An arginine on a loop between a strand and a helix stood out among the many acidic residues at this site on a bacterial aspartate dehydrogenase. The binder was an antibody Fv. All structures here were computed, and every effect on binding was a prediction drawn from the modelled interface, with nothing measured.

Target: MKFVEKISQKFSKHEKQYDSNCEEPVIRCSICTGEQVAGFLNLSTGKFEEVMLIRTSQDLENFQSEYGITGTIKKIY

Starting design: VH: QVQLQQSGPELVKPGASVKMSCKASGYTITRYYIGWVKQRTGQGLEWIGEIDPFFGQPYYNEKFKDKATLTADKSSNTAYMQLSSLTSEDSAVYFCARRRRPGPYDLDYWGQGTTVTVSS VL: DIELTQSPASLSASVGETVTITCRASGNINGLLAWYQQKQGKSPQLLVYKASNLADGVPSRFSGSGSGTQYSLKINSLQPEDFGSYYCQHSLSQDGLTFGGGTKLEIK

Structure prediction before any mutation:
Amino acid sequence: MKFVEKISQKFSKHEKQYDSNCEEPVIRCSICTGEQVAGFLNLSTGKFEEVMLIRTSQDLENFQSEYGITGTIKKIY
Amino acid sequence: QVQLQQSGPELVKPGASVKMSCKASGYTITRYYIGWVKQRTGQGLEWIGEIDPFFGQPYYNEKFKDKATLTADKSSNTAYMQLSSLTSEDSAVYFCARRRRPGPYDLDYWGQGTTVTVSS
Amino acid sequence: DIELTQSPASLSASVGETVTITCRASGNINGLLAWYQQKQGKSPQLLVYKASNLADGVPSRFSGSGSGTQYSLKINSLQPEDFGSYYCQHSLSQDGLTFGGGTKLEIK
């Protein structure tokens, strides 16, 4: 019987994973320029690790699909 | 040592198409965006667009949307640009360059350029 | 889209002189400006990123400054290898990667 983790890995195109106990997927938004950057916020240190620019809805879909993100992605500023 | 090796010069006729390559070594191409820059003789640098080689997702400067086609092949670690319907205005050196990541996304490594000459 | 206006378009100077090249943005780019050097017949090379940070291996006689819409590249005590073309650049959006028109620095 496959576990939920194995199912999540099968939906990730590059088998990339994040540990939801330690990291939160977020979109960092620049008020000044309007640029949006998808990445992971370390929950213990508060450091942001950039992954990709978000310029279109396809970019957001690509980010979500690659990392198996199924919930709402919050925006930070 | 990161390198971007571009294909050799092209001499082509008006109305033809040309496809040039940009082969990455020293890193895996899917980890960075690859940009393309045009420079006509004695002129400045002009941004054509870029590709995310991981997804095959191109982004074009509006001026080049109907002129350039950007693709990538992960298995050969190579990005490509095709130029269509060539005119004398397309005679230039074309550079590929890698976007730094993480930010500030400047162009940290450049290919040596591919010269395209369109002559009738 | 943000436009970058470089000045001067060309500049003649002697070895040992100090020169300043400017780049004006049509809107605030928050220091997201890079400078590139291109020698005759060669690829551009990154000199400065985020307005004031020298790229690895760039001599300290180069310095970048500026904020908002106004940016400068200063070259102290020009050396023979400094002659060539200089370009500013910014990236603010998917279609916002824009180069300035360039400054050709020639030996007097």

Numbering is sequential along each chain, and binder residues are marked heavy or light.

Round 1 changed heavy Glu50 to Gln in CDR-H2, and predicted binding went down. The glutamate had formed a salt bridge with that loop arginine, target Arg55, and without it the complex could not be placed reliably. Glutamine is similar in size but neutral, so the charge probably mattered.

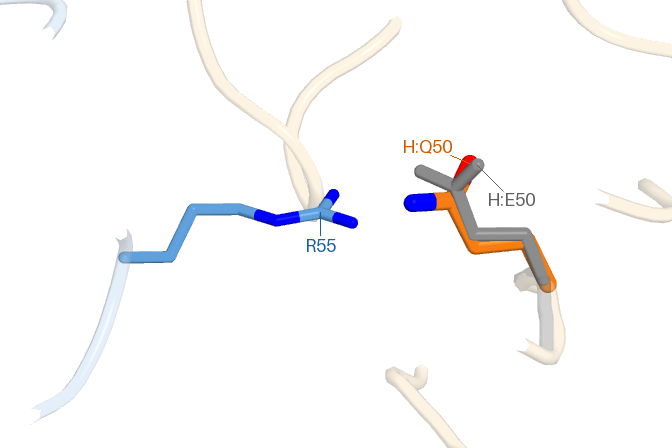
Heavy Glu50 to Gln is overlaid on the earlier pose beside target Arg55, with the old side chain gray, the new one orange and the target blue. Dashes in these pictures mark polar contacts in a single prediction; some don't hold up in repeat predictions, and the text doesn't count them.

In round 2, the binder was altered by heavy Phe55 to Leu in CDR-H2, and its predicted grip loosened. The ring had rested against target Met52, Asn62 and Glu66, whereas the variant had no dependable pose. Leucine may have been too small to span that surface between strand and helix.

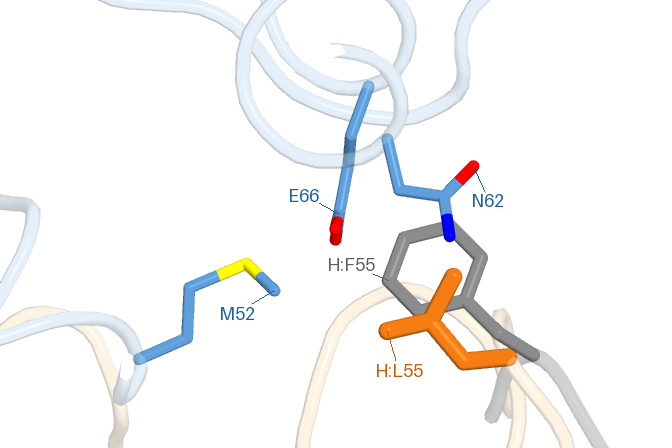
Heavy Phe55 to Leu is shown with target Met52, Asn62 and Glu66.

Next door, heavy Phe54 to Arg in round 3 was predicted to favor complex formation and became the running best. Phenylalanine had leaned on target Glu66, while arginine only grazed target Val51 and Tyr67. Elsewhere, heavy Tyr105 gained packing on target Glu50, and light Leu92 on target Glu35. A positive charge plausibly suited the acidic surroundings, although its own faint contacts explained little.

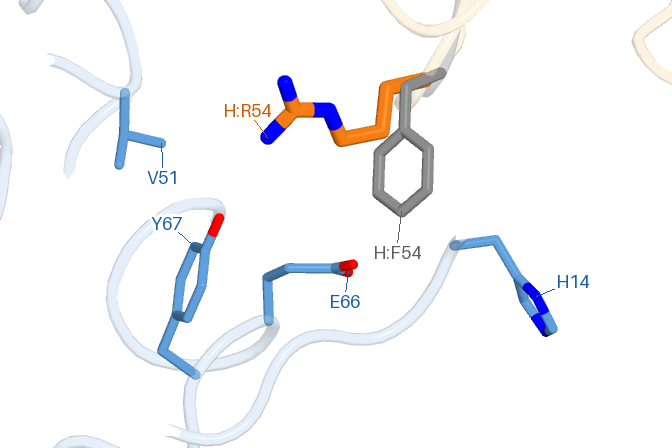
Heavy Phe54 to Arg is shown with target His14, Val51, Glu66 and Tyr67.

Round 4, heavy Tyr59 to Gln in CDR-H2, was predicted to be far looser than the running best. Tyrosine had packed against target Arg55 and Asp59 and hydrogen-bonded to the latter. The variant had no reliable pose. Glutamine can also donate a hydrogen bond, but presumably could not replace the ring's reach and flat face.

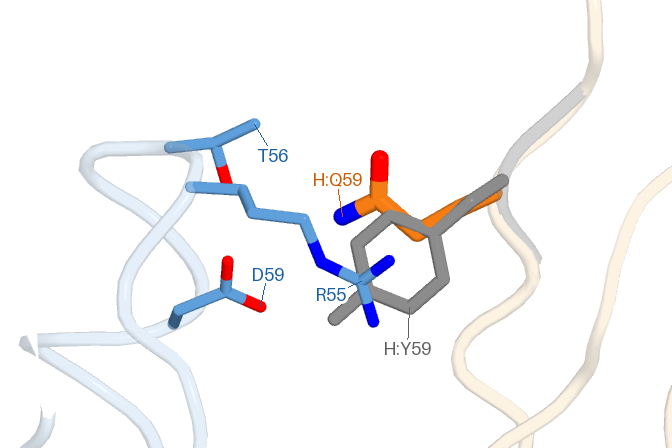
Heavy Tyr59 to Gln is overlaid on the earlier pose with target Arg55, Thr56 and Asp59.

Round 5 examined light Asn30 to Tyr in CDR-L1, and the result was a predicted gain that was carried forward. Asparagine had scarcely reached target Thr33. The longer tyrosine lay against target Cys32 and Thr33 and hydrogen-bonded to the Cys32 backbone. Light Ser93 also gained a hydrogen bond to target Glu35 and packing on target Glu35 and Leu53, while light Leu92 lost its Glu35 contact.

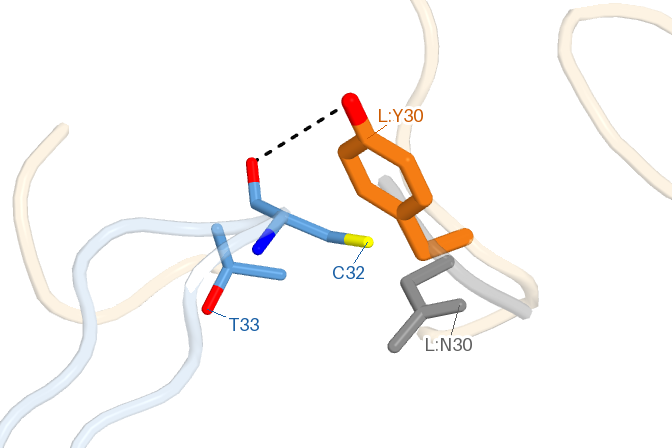
Light Asn30 to Tyr is shown with target Cys32 and Thr33.

When round 6 introduced light Gln94 to Leu in CDR-L3, predicted binding stayed about the same, and glutamine was retained. It had hydrogen-bonded to the backbones of target Gly34 and Ile54 and packed on Gly34 and Glu35. Leucine instead sat against target Glu35 and Arg55, and light Ser93 stopped packing on Glu35. The new packing may have offset the lost bonds.

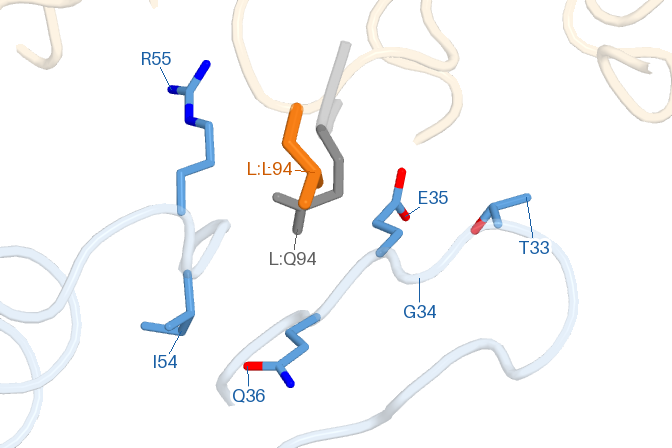
Light Gln94 to Leu is shown with target Gly34, Glu35, Ile54 and Arg55.

Round 7 changed light Ser93 to Val in the same loop, and predicted binding fell. Valine touched target Arg55 but gave up serine's hydrogen bond to target Glu35 and its packing on Glu35 and Leu53. Light Gln94 also lost its packing on target Gly34 and Glu35, suggesting that the branched side chain unsettled the loop.

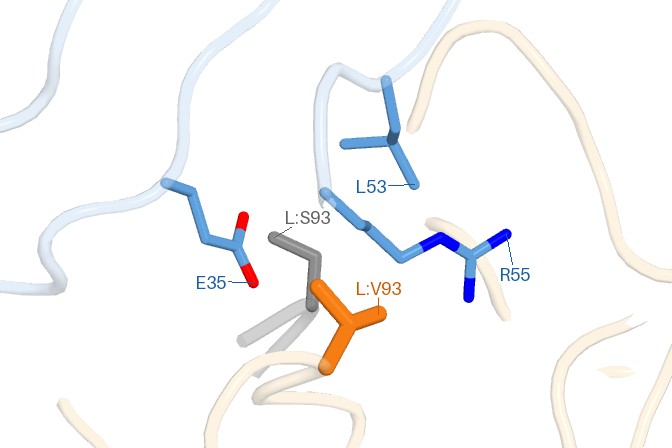
Light Ser93 to Val is shown with target Glu35, Leu53 and Arg55.

Round 8 combined heavy Thr28 to Ser in CDR-H1, heavy Arg54 to Asn and light Leu92 to Trp in CDR-L3, and the modelled grip loosened. Heavy position 28 made no steady contact either way. In the running best, heavy Arg54 by now hydrogen-bonded to the target Val51 backbone, whereas asparagine only brushed target Glu66. Light position 92 moved from target Thr33 to Glu35 and Leu53. The pose shifted, and heavy Tyr33 lost its bond to the target Leu53 backbone. No single substitution could be blamed.

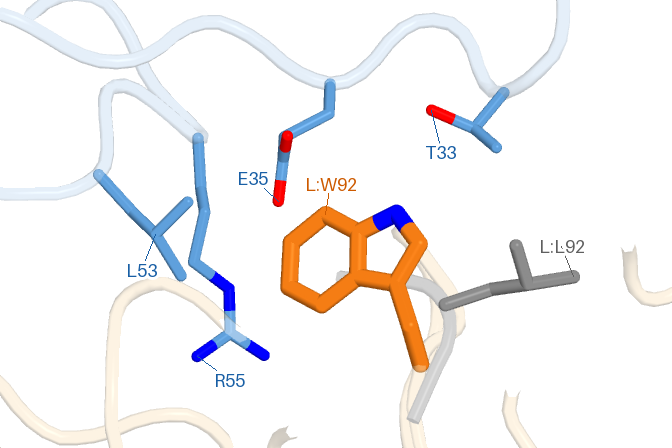
Light Leu92 to Trp is shown with target Thr33, Glu35, Leu53 and Arg55.

Heavy Arg54 to Tyr, in round 9, was predicted to disfavor complex formation. Tyrosine traded the bond to the target Val51 backbone for a hydrogen bond and packing with target Glu66. The pose shifted, and heavy Tyr105 lost its hold on target Glu50 and Leu53, so the local gain apparently had a wider cost.

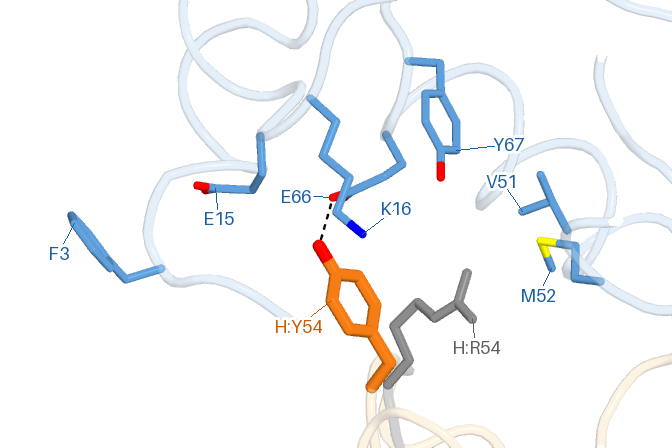
Heavy Arg54 to Tyr is shown with target residues including Val51, Met52, Glu66 and Tyr67.

Round 10, heavy Arg54 to Trp, also modelled looser than the running best. Tryptophan likewise bonded to and packed on target Glu66 in place of the Val51 backbone bond. Phenylalanine, tyrosine and tryptophan had all trailed arginine, which suggested a preference for a flexible, positively charged donor.

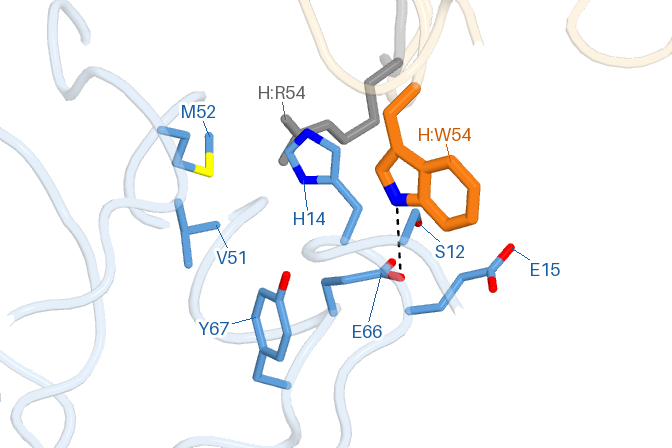
Heavy Arg54 to Trp is shown with target residues including Val51, Met52, Glu66 and Tyr67.

Round 11 examined heavy Tyr33 to Ala in CDR-H1, and the result was a large predicted loss. Tyrosine had both packed against target Leu53 and hydrogen-bonded to its backbone. Alanine has neither the reach nor the hydroxyl for that job, and no convincing pose emerged.

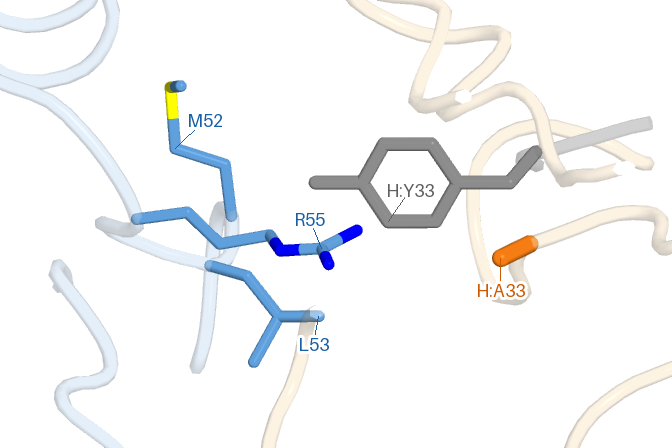
Heavy Tyr33 to Ala is shown with target Met52, Leu53 and Arg55.

When round 12 introduced heavy Arg99 to Leu in CDR-H3, predicted binding weakened sharply. This arginine had sat near target Arg55, an apparent repulsion. Yet leucine made no steady contact, the pose shifted, heavy Tyr33 let go of target Leu53, and heavy Arg101 ended up near target Arg55 instead. Heavy Arg99 may have supported the arrangement of the binding loops.

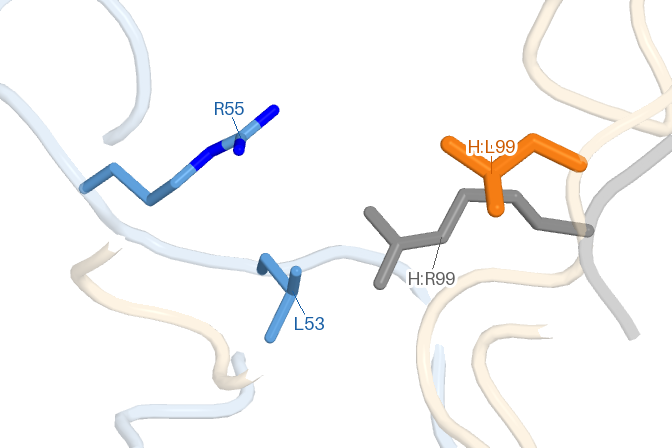
Heavy Arg99 to Leu is shown with target Leu53 and Arg55.

Round 13 changed heavy Tyr59 to Leu, and predicted binding dropped steeply, leaving no trustworthy pose. A hydrophobic replacement thus failed as polar glutamine had. Target Arg55 and Asp59 seemed to call for tyrosine's combination of ring and hydroxyl.

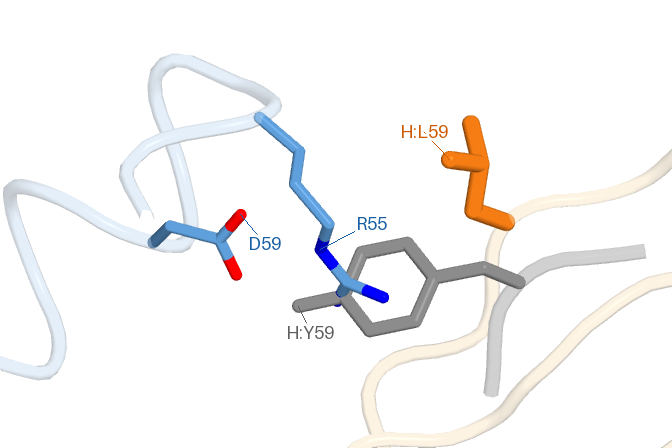
Heavy Tyr59 to Leu is shown with target Arg55 and Asp59.

In round 14, the binder received heavy Tyr59 to Phe, light Leu92 to Asp and light Ser93 to Gly, and its predicted grip loosened greatly. These substitutions removed the hydroxyls that had bonded to target Asp59 and Glu35, and replaced the leucine on target Thr33 with a negative charge near an acidic patch. Any of them could have hurt, and the uncertain pose could not separate them.

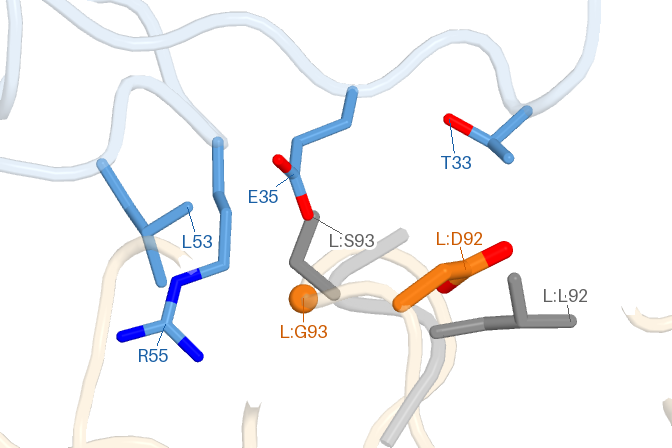
Light Ser93 to Gly and Leu92 to Asp are overlaid on the earlier pose with target Thr33, Glu35, Leu53 and Arg55.

Round 15 joined heavy Arg101 to Gly and heavy Tyr105 to Asn, both in CDR-H3, with light Tyr30 to Gly. Together they were predicted to favor complex formation and became the running best. Heavy position 101 lost its bond to the target Val51 backbone, heavy 105 lost target Glu50 and Leu53, and light 30 left target Cys32 and merely skimmed Thr33. However, the pose shifted, bringing new packing of heavy Glu50 on target Arg55, heavy Pro102 on target Val51 and heavy Pro104 on target Glu35. Smaller side chains may have let the Fv seat better, though the credit belonged to the set.

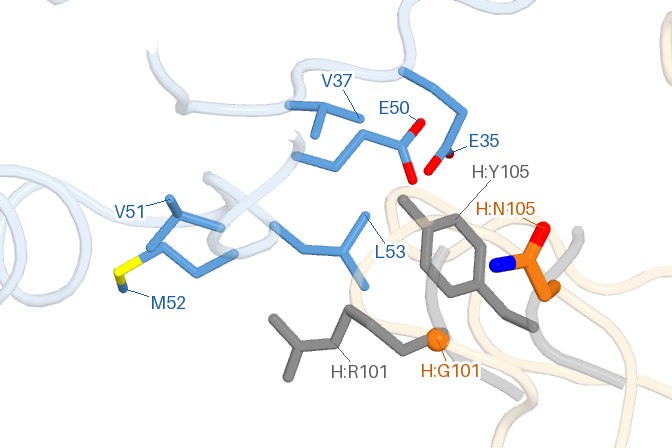
Heavy Tyr105 to Asn and Arg101 to Gly are shown with target Glu35, Val37, Glu50, Val51, Met52 and Leu53.

Round 16, the reversion of heavy Gly101 to Arg, was predicted to be looser than the running best. Where glycine had made no steady contact, arginine formed a salt bridge with target Glu50. But heavy Glu50 lost its packing on target Arg55, heavy Pro104 on target Leu53 and light Leu92 on target Glu35. This isolated glycine as helpful in this background, probably by allowing other residues to fit.

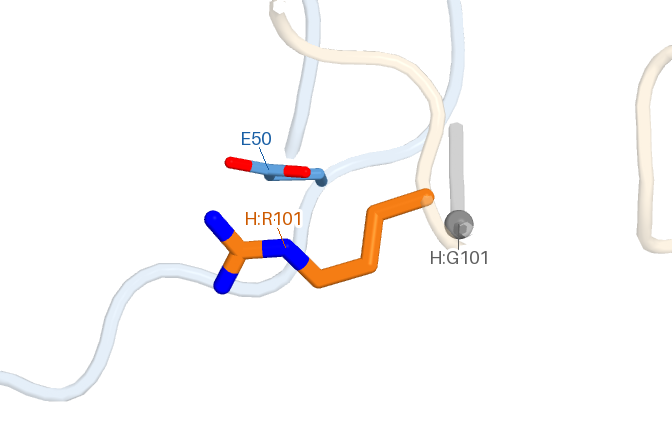
Heavy Gly101 to Arg is shown with target Glu50.

Round 17 examined light Ser93 to Val in the new background, and the result was predicted parity, so serine stayed. Valine lost the side-chain hydrogen bond to target Glu35 but kept the backbone one, along with packing on target Leu53 and Arg55. Those surviving contacts may explain why it was tolerated here, unlike in round 7.

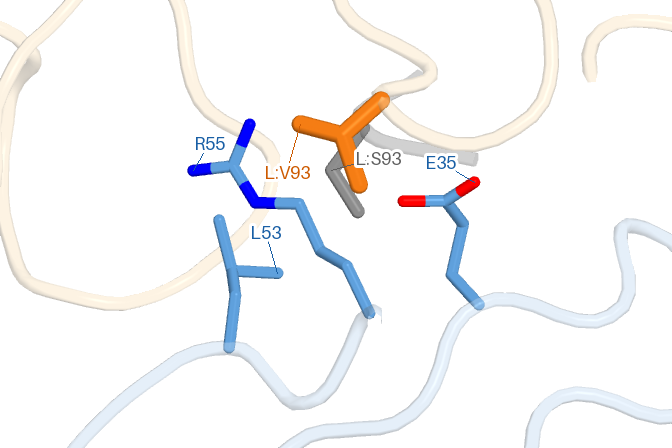
Light Ser93 to Val is shown beside target Glu35, Leu53 and Arg55.

The overall best was the round 15 design, predicted to bind far better than the start. It differed by heavy Phe54 to Arg, heavy Arg101 to Gly, heavy Tyr105 to Asn and light Asn30 to Gly.

Final design: VH: QVQLQQSGPELVKPGASVKMSCKASGYTITRYYIGWVKQRTGQGLEWIGEIDPRFGQPYYNEKFKDKATLTADKSSNTAYMQLSSLTSEDSAVYFCARRRGPGPNDLDYWGQGTTVTVSS VL: DIELTQSPASLSASVGETVTITCRASGNIGGLLAWYQQKQGKSPQLLVYKASNLADGVPSRFSGSGSGTQYSLKINSLQPEDFGSYYCQHSLSQDGLTFGGGTKLEIK

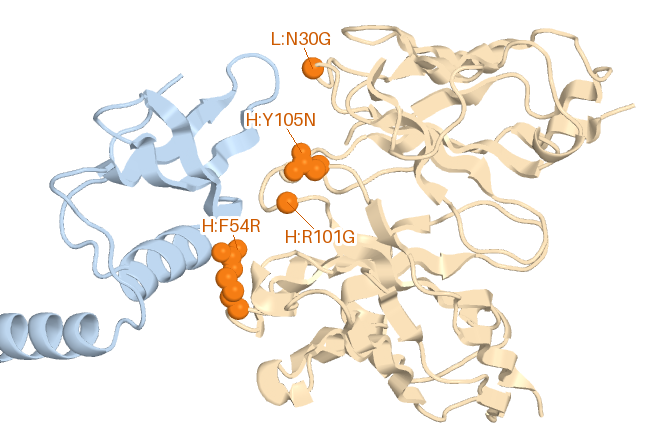
The final complex is shown with the target pale blue, the binder pale orange and the side chains that differ from the start as orange spheres.

The predictions favored a binder built around target Leu53 and Arg55. That meant tyrosine at heavy 33 for Leu53, an acid at heavy 50 for Arg55, and tyrosine at heavy 59 for Arg55 and Asp59. They also favored phenylalanine at heavy 55, arginine at heavy 54, and glycine at heavy 101 in a trimmed CDR-H3 whose prolines lay against the target's strands. Light 92 to 94 covered the region around target Glu35, with some latitude at 94 and, depending on the pose, at 93. The predictions argued against aromatics at heavy 54, smaller replacements for heavy Tyr33, Phe55 or Tyr59, and removing heavy Arg99 just because its charge looked misplaced. A new hydrogen bond or salt bridge did not pay when it displaced good contacts elsewhere.